User: The target is a spore coat protein from Bacillota.

Target sequence: MNLSTKEVNYLKDHLSWELAAAKKCYNHGQQCQDQKLSQLLDDIGRMHQENFVDILNYVNQKAKEV

Starting antibody Fv, with heavy (H:) and light (L:) chains each numbered sequentially: VH: QVQLQESGPGLVKPSETLSLTCTVSGGSVSSERYWWGWIRQPPGKGLEWIGSIIGGVFTLYNPSLKSRVTISVDTSKNQFSLKMNSMTAADTAVYYCARFDGIDIDGWQLLLPEYIQYWGQGTLVTVSS VL: QSALTQPPSVSGAPGQRVAISCTGSSANIGAGDYVHWYQQLPRTAPKLLIYGNSKRASGVPDRFSGSQSGTSASLVITGLQPEDEADYFCQSWDDSLDAIVFGTGTKVTVL

Predicted structure:
Amino acid sequence: MNLSTKEVNYLKDHLSWELAAAKKCYNHGQQCQDQKLSQLLDDIGRMHQENFVDILNYVNQKAKEV
Amino acid sequence: QVQLQESGPGLVKPSETLSLTCTVSGGSVSSERYWWGWIRQPPGKGLEWIGSIIGGVFTLYNPSLKSRVTISVDTSKNQFSLKMNSMTAADTAVYYCARFDGIDIDGWQLLLPEYIQYWGQGTLVTVSS
Amino acid sequence: QSALTQPPSVSGAPGQRVAISCTGSSANIGAGDYVHWYQQLPRTAPKLLIYGNSKRASGVPDRFSGSQSGTSASLVITGLQPEDEADYFCQSWDDSLDAIVFGTGTKVTVL
Repeated sequence: MNLSTKEVNYLKDHLSWELAAAKKCYNHGQQCQDQKLSQLLDDIGRMHQENFVDILNYVNQKAKEV
Repeated sequence: QVQLQESGPGLVKPSETLSLTCTVSGGSVSSERYWWGWIRQPPGKGLEWIGSIIGGVFTLYNPSLKSRVTISVDTSKNQFSLKMNSMTAADTAVYYCARFDGIDIDGWQLLLPEYIQYWGQGTLVTVSS
Repeated sequence: QSALTQPPSVSGAPGQRVAISCTGSSANIGAGDYVHWYQQLPRTAPKLLIYGNSKRASGVPDRFSGSQSGTSASLVITGLQPEDEADYFCQSWDDSLDAIVFGTGTKVTVL
């Protein structure tokens, strides 16, 4: 089962959003003085990065199908 | 140990397309954990990032070059490639392929291509008529 | 102009201390983006020296150290040795360019 051109573009857009969100959470978390907020931003950032990896992993698995 | 080897022509005519390939051993070009990409260095000058690819599909490009650069992966050969259109004399440089790693400090890991862990030996590309 | 500026050269006698500055901006080092350092020996590819501002890469001697403050970073070589004669480049991410950026490079000369 191959992804359509539109589906590939949607995934690339989503990957861009997840990567940007993870980076912003990381940067903002490092600058926070409130430790609870800093920890929350770290947690949210890790979640976005996990989503990024999950989508990449899905695409890799589809590329390896014969 | 990861090893990277560039291959491609050393001479390109002005306005033509450069095509370089990097063969990877000791790692997978479709890995979701590492970025694979290209850096260039004009003779006697500094370094310039061209672009990087992760997961075989997602690319980040240097915006100054993005309009004429394509990076792609051939999983079956464990290779990644650079195409650069509209070459000029200013593009004469040593071209390196590389593995870019994200950073994991104090338990926080960011997957953005942060630093270059492995470099190829480099290949000189001269643009001349 | 380059997003990261380094002195063109520094020099020292064997055993001395040299420092290489890497001057950035609020869009890169000042935004909390890490600084990494590479050593390039003559006619070779660069190699990773320092990553994450201050972490030494595998096999790098203790006499190399990195630090970051404000919008700038520094590489310090203590106990300078003849084999340290090389070009050194800093590198970071620039948030406004959305790009990896390299410093202008510094030639270290051992007298």

Expert: All structures and outcomes here are computed predictions, with no laboratory measurement behind them.

User: In CDR-H1, H:Glu32 rests against target Leu56; in CDR-H3, H:Trp108 lies on Tyr26, Gly45 and Arg46. Is binding diminished in the H:Glu32→Asp/H:Trp108→Ile mutant?

Expert: Yes, it is predicted to be diminished, and no reliable complex emerges. Both side chains shrink and may lose their reach, but neither can be singled out.

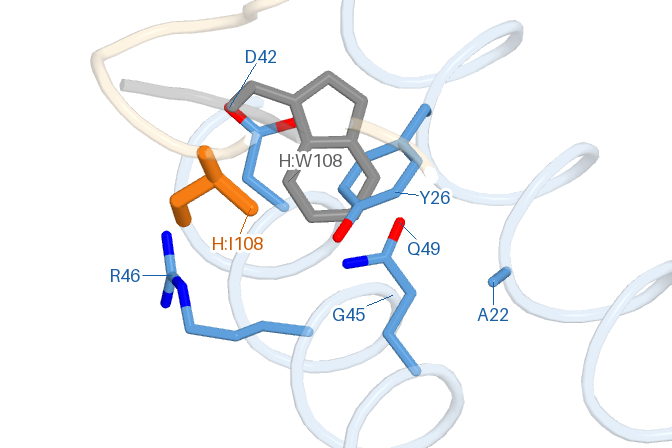
H:Trp108→Ile near Tyr26 and Arg46, with the old side chain gray, the new orange and target residues blue. Throughout, dashed lines are the polar contacts of just the one model drawn; a bond that most other predictions lack is treated as absent in the text.

User: H:Ile54 in CDR-H2 contacts Phe52 and Leu56, while L:Asp33 in CDR-L1 forms a salt bridge with Lys23. Does H:Ile54→Leu/L:Asp33→Asn make a better binder?

Expert: No, a far poorer one is predicted, with no dependable placement. Asparagine cannot keep the salt bridge, a possible cause, though leucine's different branching could also matter.

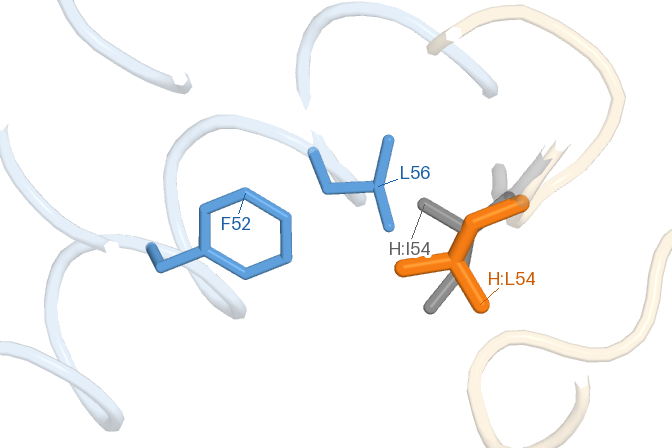
H:Ile54→Leu beside Phe52 and Leu56.

User: H:Phe58 in CDR-H2 covers Leu15, Ser16 and Phe52. Is the interaction likely to be reinforced by H:Phe58→Gln/H:Trp108→Ala, which also replaces the ring on Tyr26?

Expert: No, the prediction has it undermined, and the binding geometry is uncertain. Removing two aromatic rings probably sacrifices considerable buried surface.

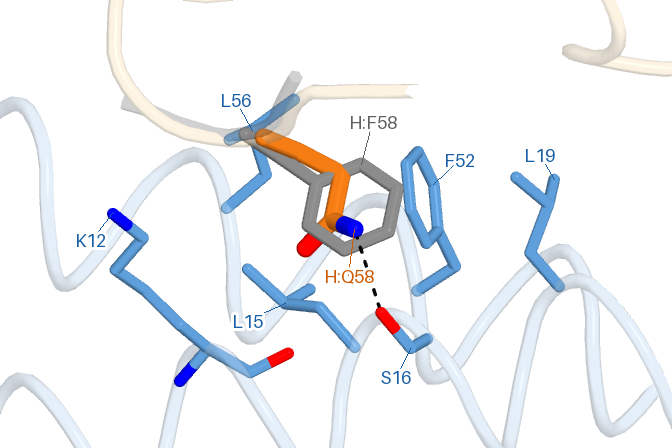
H:Phe58→Gln near Leu15, Ser16 and Phe52.

User: H:Leu60 in CDR-H2 grazes Leu19. H:Leu111 in CDR-H3 touches Gln49 and Phe52, its backbone hydrogen-bonding to Gln49. Does H:Leu60→Ile/H:Leu111→Asp diminish binding?

Expert: Yes, predicted binding falls sharply, and no trustworthy arrangement is found. Burying a carboxylate against Phe52 would be costly, although that substitution is not tested alone.

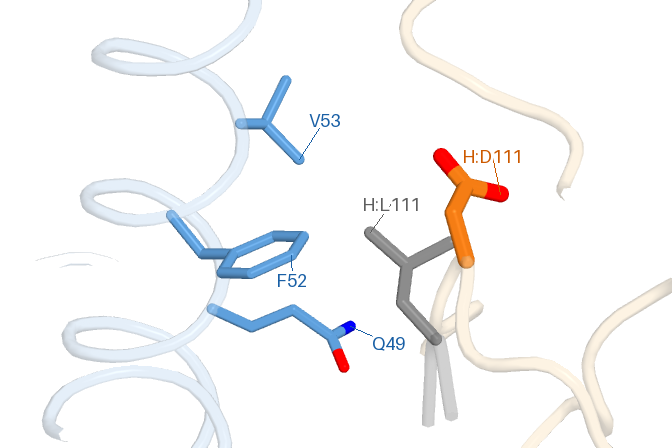
H:Leu111→Asp overlaid on the earlier design's pose, near Gln49, Phe52 and Val53.

User: H:Glu32 leans on Leu56, and the H:Gln109 backbone in CDR-H3 bonds to Gln49. Is H:Glu32→Thr/H:Gln109→Ser a better binder than the starting design?

Expert: Yes, it is the better binder in the prediction and becomes the running best. H:Thr32 touches Leu56 and Asn60 and hydrogen-bonds to Asn57, while H:Ser109 keeps the backbone bond. Threonine's methyl and hydroxyl plausibly suit this mixed surface, but the gain belongs to the pair.

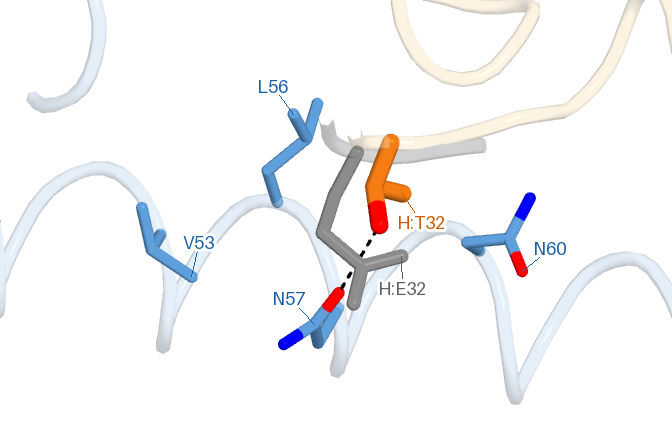
H:Glu32→Thr beside Leu56, Asn57 and Asn60.

User: H:Gly55 in CDR-H2 just brushes Leu56 and Asn60, and L:Asp95 in CDR-L3 now hydrogen-bonds to Asn27. Would H:Gly55→Phe/L:Asp95→Gly reinforce the interaction?

Expert: No, it is expected to be severely undermined, without a credible docked structure. The ring may not fit where glycine sat, and losing the aspartate removes a polar contact.

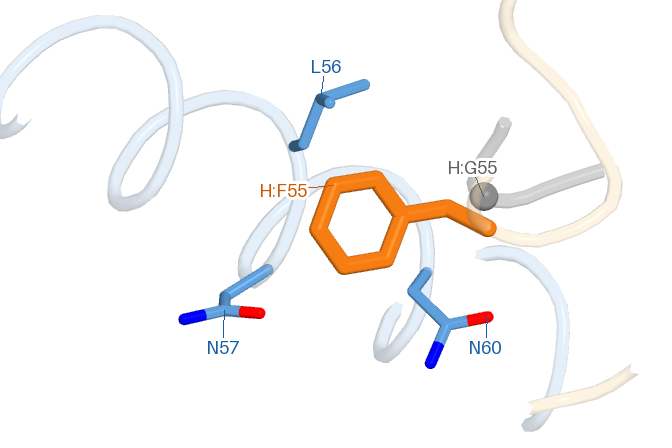
H:Gly55→Phe near Leu56, Asn57 and Asn60.

User: In the running best, H:Ile54 sits against Leu56. Is binding diminished by H:Ile54→Leu alone?

Expert: No, predicted binding is about the same, so isoleucine stays. Leucine reaches both Phe52 and Leu56, while the H:Leu111 backbone bond to Gln49 disappears. This tolerance points toward L:Asp33→Asn as the earlier pair's problem, though the background has since changed.

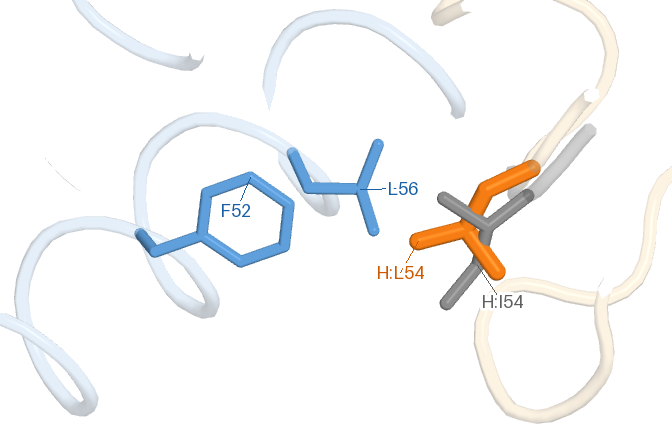
H:Ile54→Leu next to Phe52 and Leu56.

User: H:Phe58 now nestles among Leu15, Ser16, Leu19 and Phe52. Does H:Phe58→His give a better binder?

Expert: No, it is computed to be poorer. Histidine loses Leu19 while keeping the other contacts, and its smaller, polar ring probably suits this greasy patch less well.

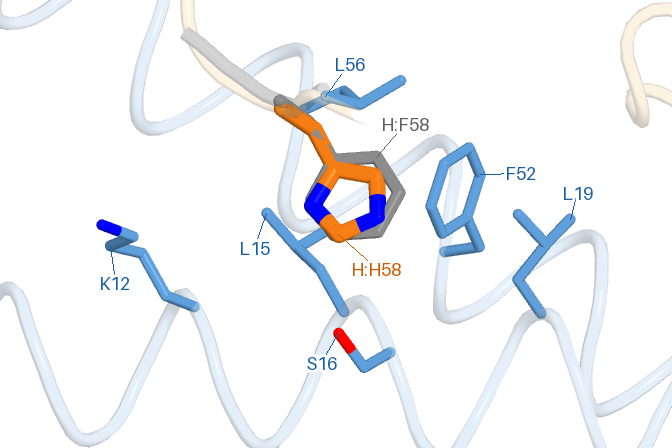
H:Phe58→His among Leu15, Ser16, Leu19 and Phe52.

User: H:Leu112 in CDR-H3 lies against Leu19 and Lys23. Is H:Leu112→Phe likely to reinforce the interaction?

Expert: Yes, reinforcement is predicted, and this mutant is the new running best. Phenylalanine keeps both partners, perhaps covering Leu19 and the lysine's hydrocarbon stem more fully. Elsewhere, L:Asp95 gains a salt bridge with Lys24, and L:Ala31 loses its backbone bond to Gln31.

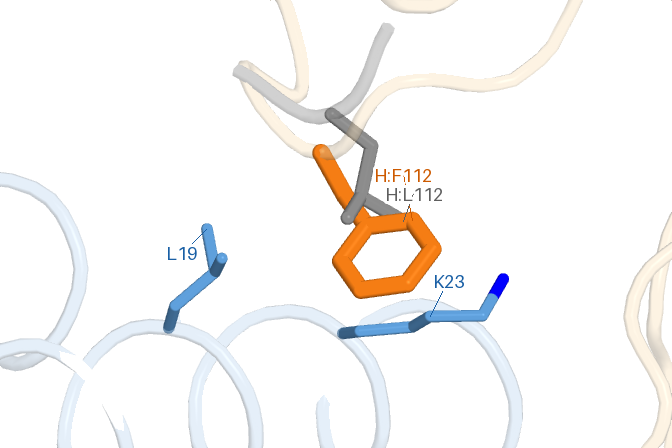
H:Leu112→Phe against Leu19 and Lys23.

User: In CDR-H3, H:Ile105 skims Tyr26 and H:Asp106 skims Arg46. Does H:Ile105→Tyr/H:Asp106→Asn diminish binding?

Expert: No, modelled binding is undiminished but no better, so neither is kept. H:Tyr105 meets Tyr26, Gln30 and Asp42, hydrogen-bonding to Gln30, and the H:Asn106 backbone bonds to Arg46. However, H:Trp108 loses its packing with Tyr26, which may offset those gains.

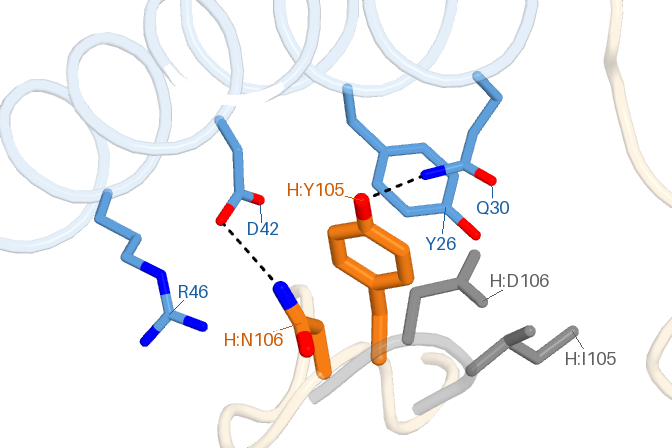
H:Ile105→Tyr/H:Asp106→Asn near Tyr26, Gln30, Asp42 and Arg46.

User: H:Phe100 in CDR-H3 has no consistent target contact. Is the H:Phe100→Leu version a better binder?

Expert: No, they are predicted to be on par, and phenylalanine stays. Leucine makes no lasting contact either, which probably explains the indifference.

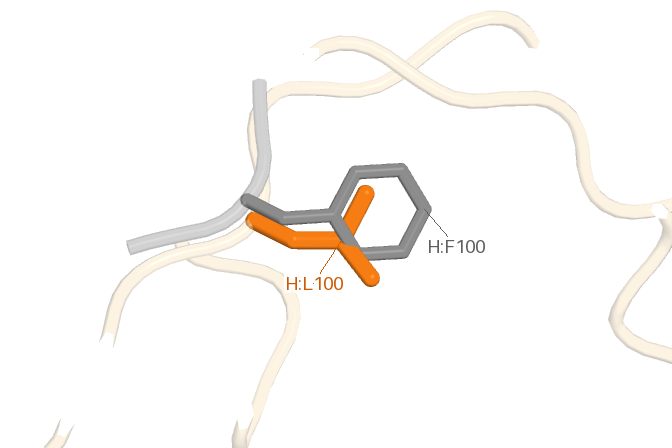
H:Phe100→Leu, with no target residue close enough to draw.

User: L:Tyr34 in CDR-L1 touches target Tyr26. Would L:Tyr34→Phe reinforce the interaction?

Expert: No, the prediction leaves it as is, and tyrosine remains. Phenylalanine preserves the contact, and H:Leu110 picks up Lys23. The hydroxyl seems dispensable in this background.

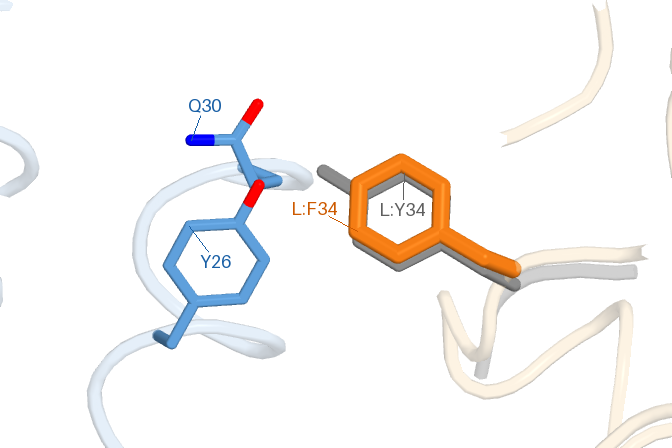
L:Tyr34→Phe beside Tyr26 and Gln30.

User: H:Ser30 in CDR-H1 only grazes Asn60 and Lys64. Is binding diminished by H:Ser30→Arg?

Expert: No, computed binding holds level, and the substitution is dropped. Arginine hydrogen-bonds to Asn60 and lies against Lys64. Such bonds at an exposed edge may merely replace bonds to water.

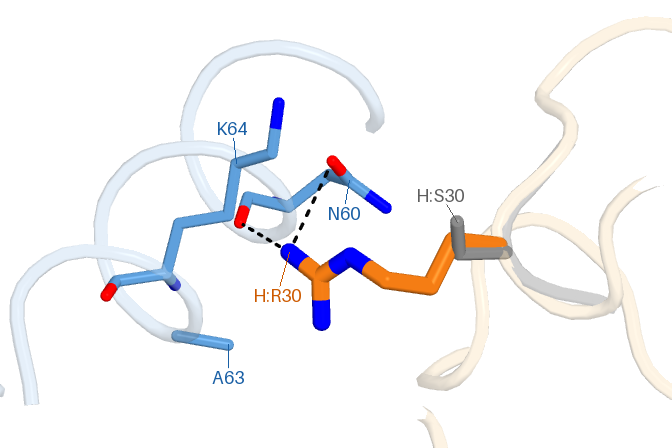
H:Ser30→Arg near Asn60, Ala63 and Lys64.

User: L:Gly32 in CDR-L1 lightly touches Asn27 and Gln31. Does L:Gly32→Ala make a better binder?

Expert: No, the two are on par in the prediction, so glycine stays. Alanine settles against both residues, but one methyl on a polar surface probably adds little.

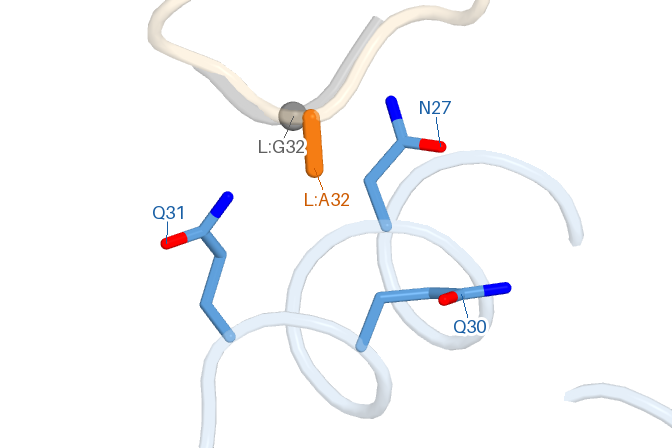
L:Gly32→Ala beside Asn27 and Gln31.

User: H:Leu60 now rests on Leu19, and H:Phe112 on Leu19 and Lys23. Is H:Leu60→Gln/H:Phe112→Leu likely to reinforce the interaction?

Expert: No, it is predicted to be greatly undermined. H:Leu112 keeps both partners, but H:Gln60 scarcely reaches Leu19. Also lost are H:Trp108's packing with Gln49, H:Glu114's salt bridge with Lys23 and L:Asp33's hydrogen bond to Asn27. Undoing the earlier gain probably explains part, and a polar residue beside Leu19 may add to it.

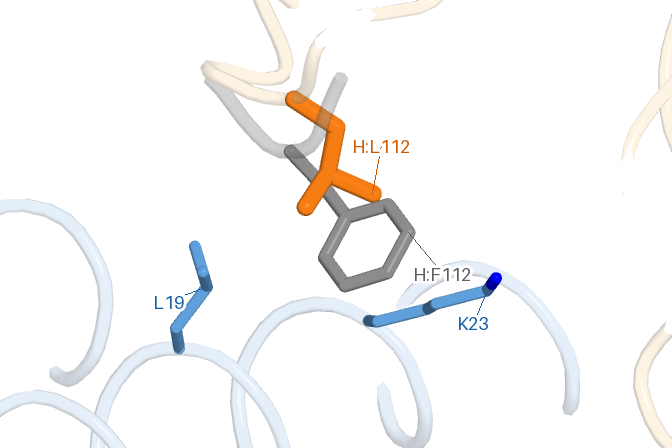
H:Phe112→Leu against Leu19 and Lys23.

User: H:Ile54 contacts Leu56, and H:Phe58 contacts Leu15, Ser16 and Phe52. Does H:Ile54→Leu/H:Phe58→Trp diminish binding?

Expert: Yes, the predicted loss is large. H:Leu54 adds Phe52, and H:Trp58 adds Lys12 and Leu56. Yet H:Thr32 leaves Leu56, H:Val57 trades Val59 for Leu56, and H:Asp106 approaches the like-charged Asp42. Since H:Ile54→Leu alone was neutral earlier, the bulky tryptophan may be shifting the antibody out of place.

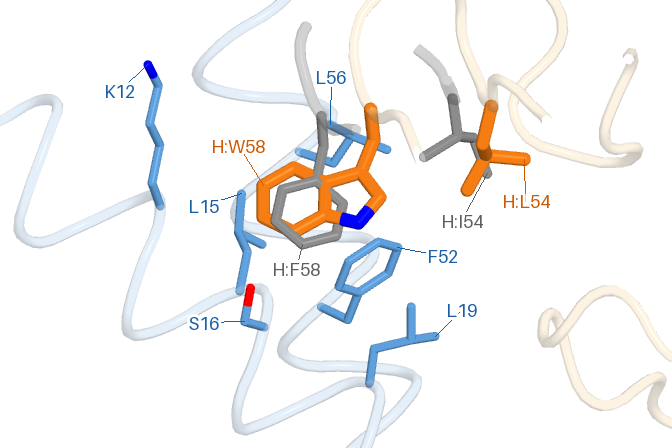
H:Ile54→Leu/H:Phe58→Trp near Lys12, Leu15, Phe52 and Leu56.

User: H:Ser109 hydrogen-bonds to Gln49 through its backbone. Is H:Ser109→Ala a better binder?

Expert: No, it is expected to be on par, and serine is retained. Alanine makes the same bond, as glutamine did, so the main chain seems to be what counts here.

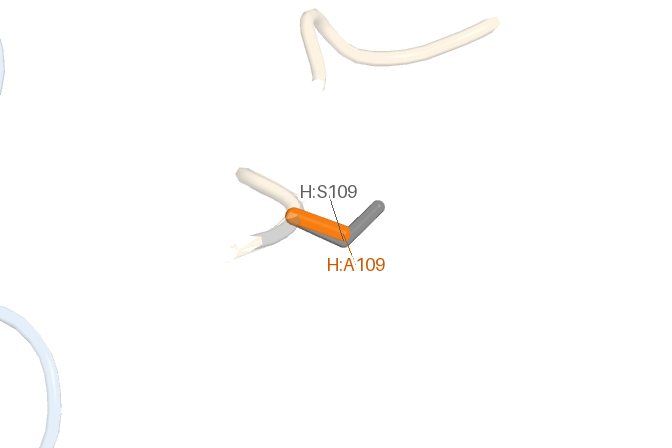
H:Ser109→Ala, with no target residue near enough to show.

User: H:Leu110 in CDR-H3 lies against Tyr26. Would H:Leu110→Arg reinforce the interaction?

Expert: Yes, it is predicted to, and this becomes the running best. Arginine keeps Tyr26, hydrogen-bonds to Gln30 and forms a salt bridge with Asp42. Its long stem likely stands in for leucine while its charged tip reaches new partners. Nearby, H:Trp108 trades packing with Tyr26 and Gly45 for a hydrogen bond to Tyr26 and contact with Glu50. L:Tyr34 leaves Tyr26, and H:Ile54 regains Phe52.

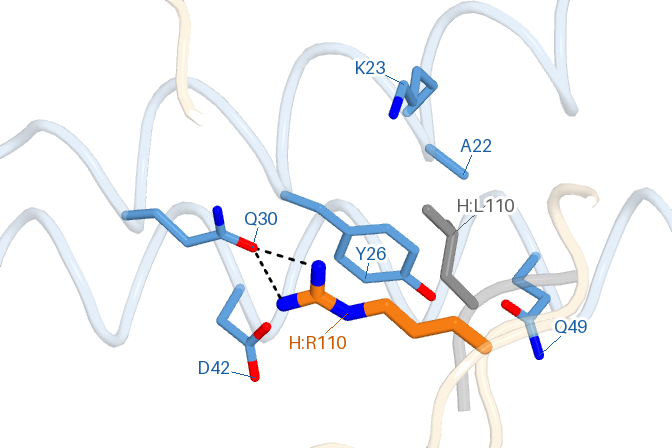
H:Leu110→Arg among Tyr26, Gln30 and Asp42.

User: Which design is best overall, and what does this target want from a binder?

Expert: The best carries H:Glu32→Thr/H:Gln109→Ser/H:Leu110→Arg/H:Leu112→Phe. It is predicted to bind far better than the start, with a confidently modelled interface.

Final sequence: VH: QVQLQESGPGLVKPSETLSLTCTVSGGSVSSTRYWWGWIRQPPGKGLEWIGSIIGGVFTLYNPSLKSRVTISVDTSKNQFSLKMNSMTAADTAVYYCARFDGIDIDGWSRLFPEYIQYWGQGTLVTVSS VL: QSALTQPPSVSGAPGQRVAISCTGSSANIGAGDYVHWYQQLPRTAPKLLIYGNSKRASGVPDRFSGSQSGTSASLVITGLQPEDEADYFCQSWDDSLDAIVFGTGTKVTVL

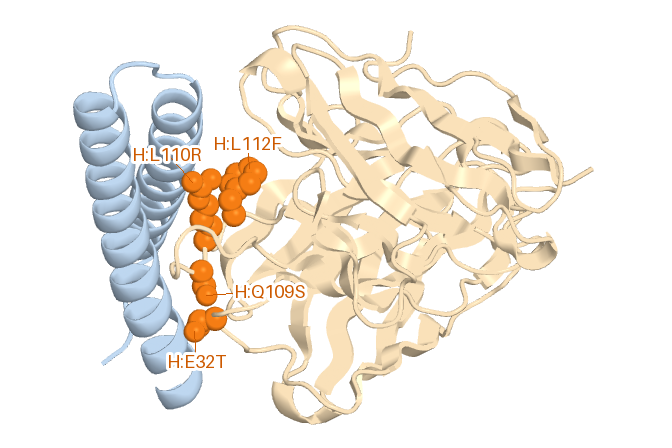
The whole final complex, with the target pale blue, the binder pale orange and side chains differing from the start as orange spheres.

The predictions favor well-fitted hydrophobic side chains over the target's helical patch of Leu15, Leu19, Phe52 and Leu56. That means phenylalanine at H:58 and H:112, isoleucine or leucine at H:54, and probably leucine at H:60 and H:111.

Around that patch, they favor complementary polar groups: H:Arg110 reaching Gln30 and Asp42, L:Asp33 and H:Glu114 pairing with Lys23, and probably H:Thr32 bonding to Asn57. The backbones of H:109 and H:111 hold Gln49. H:Trp108 and H:Gly55 seem worth keeping, though they were replaced only in paired substitutions.

They argue against polar or charged residues on the hydrophobic patch, probably against extra bulk at H:55 and H:58, and against neutralizing L:Asp33. Added contacts at the rim, as at H:30 and L:32, bring no predicted gain by themselves.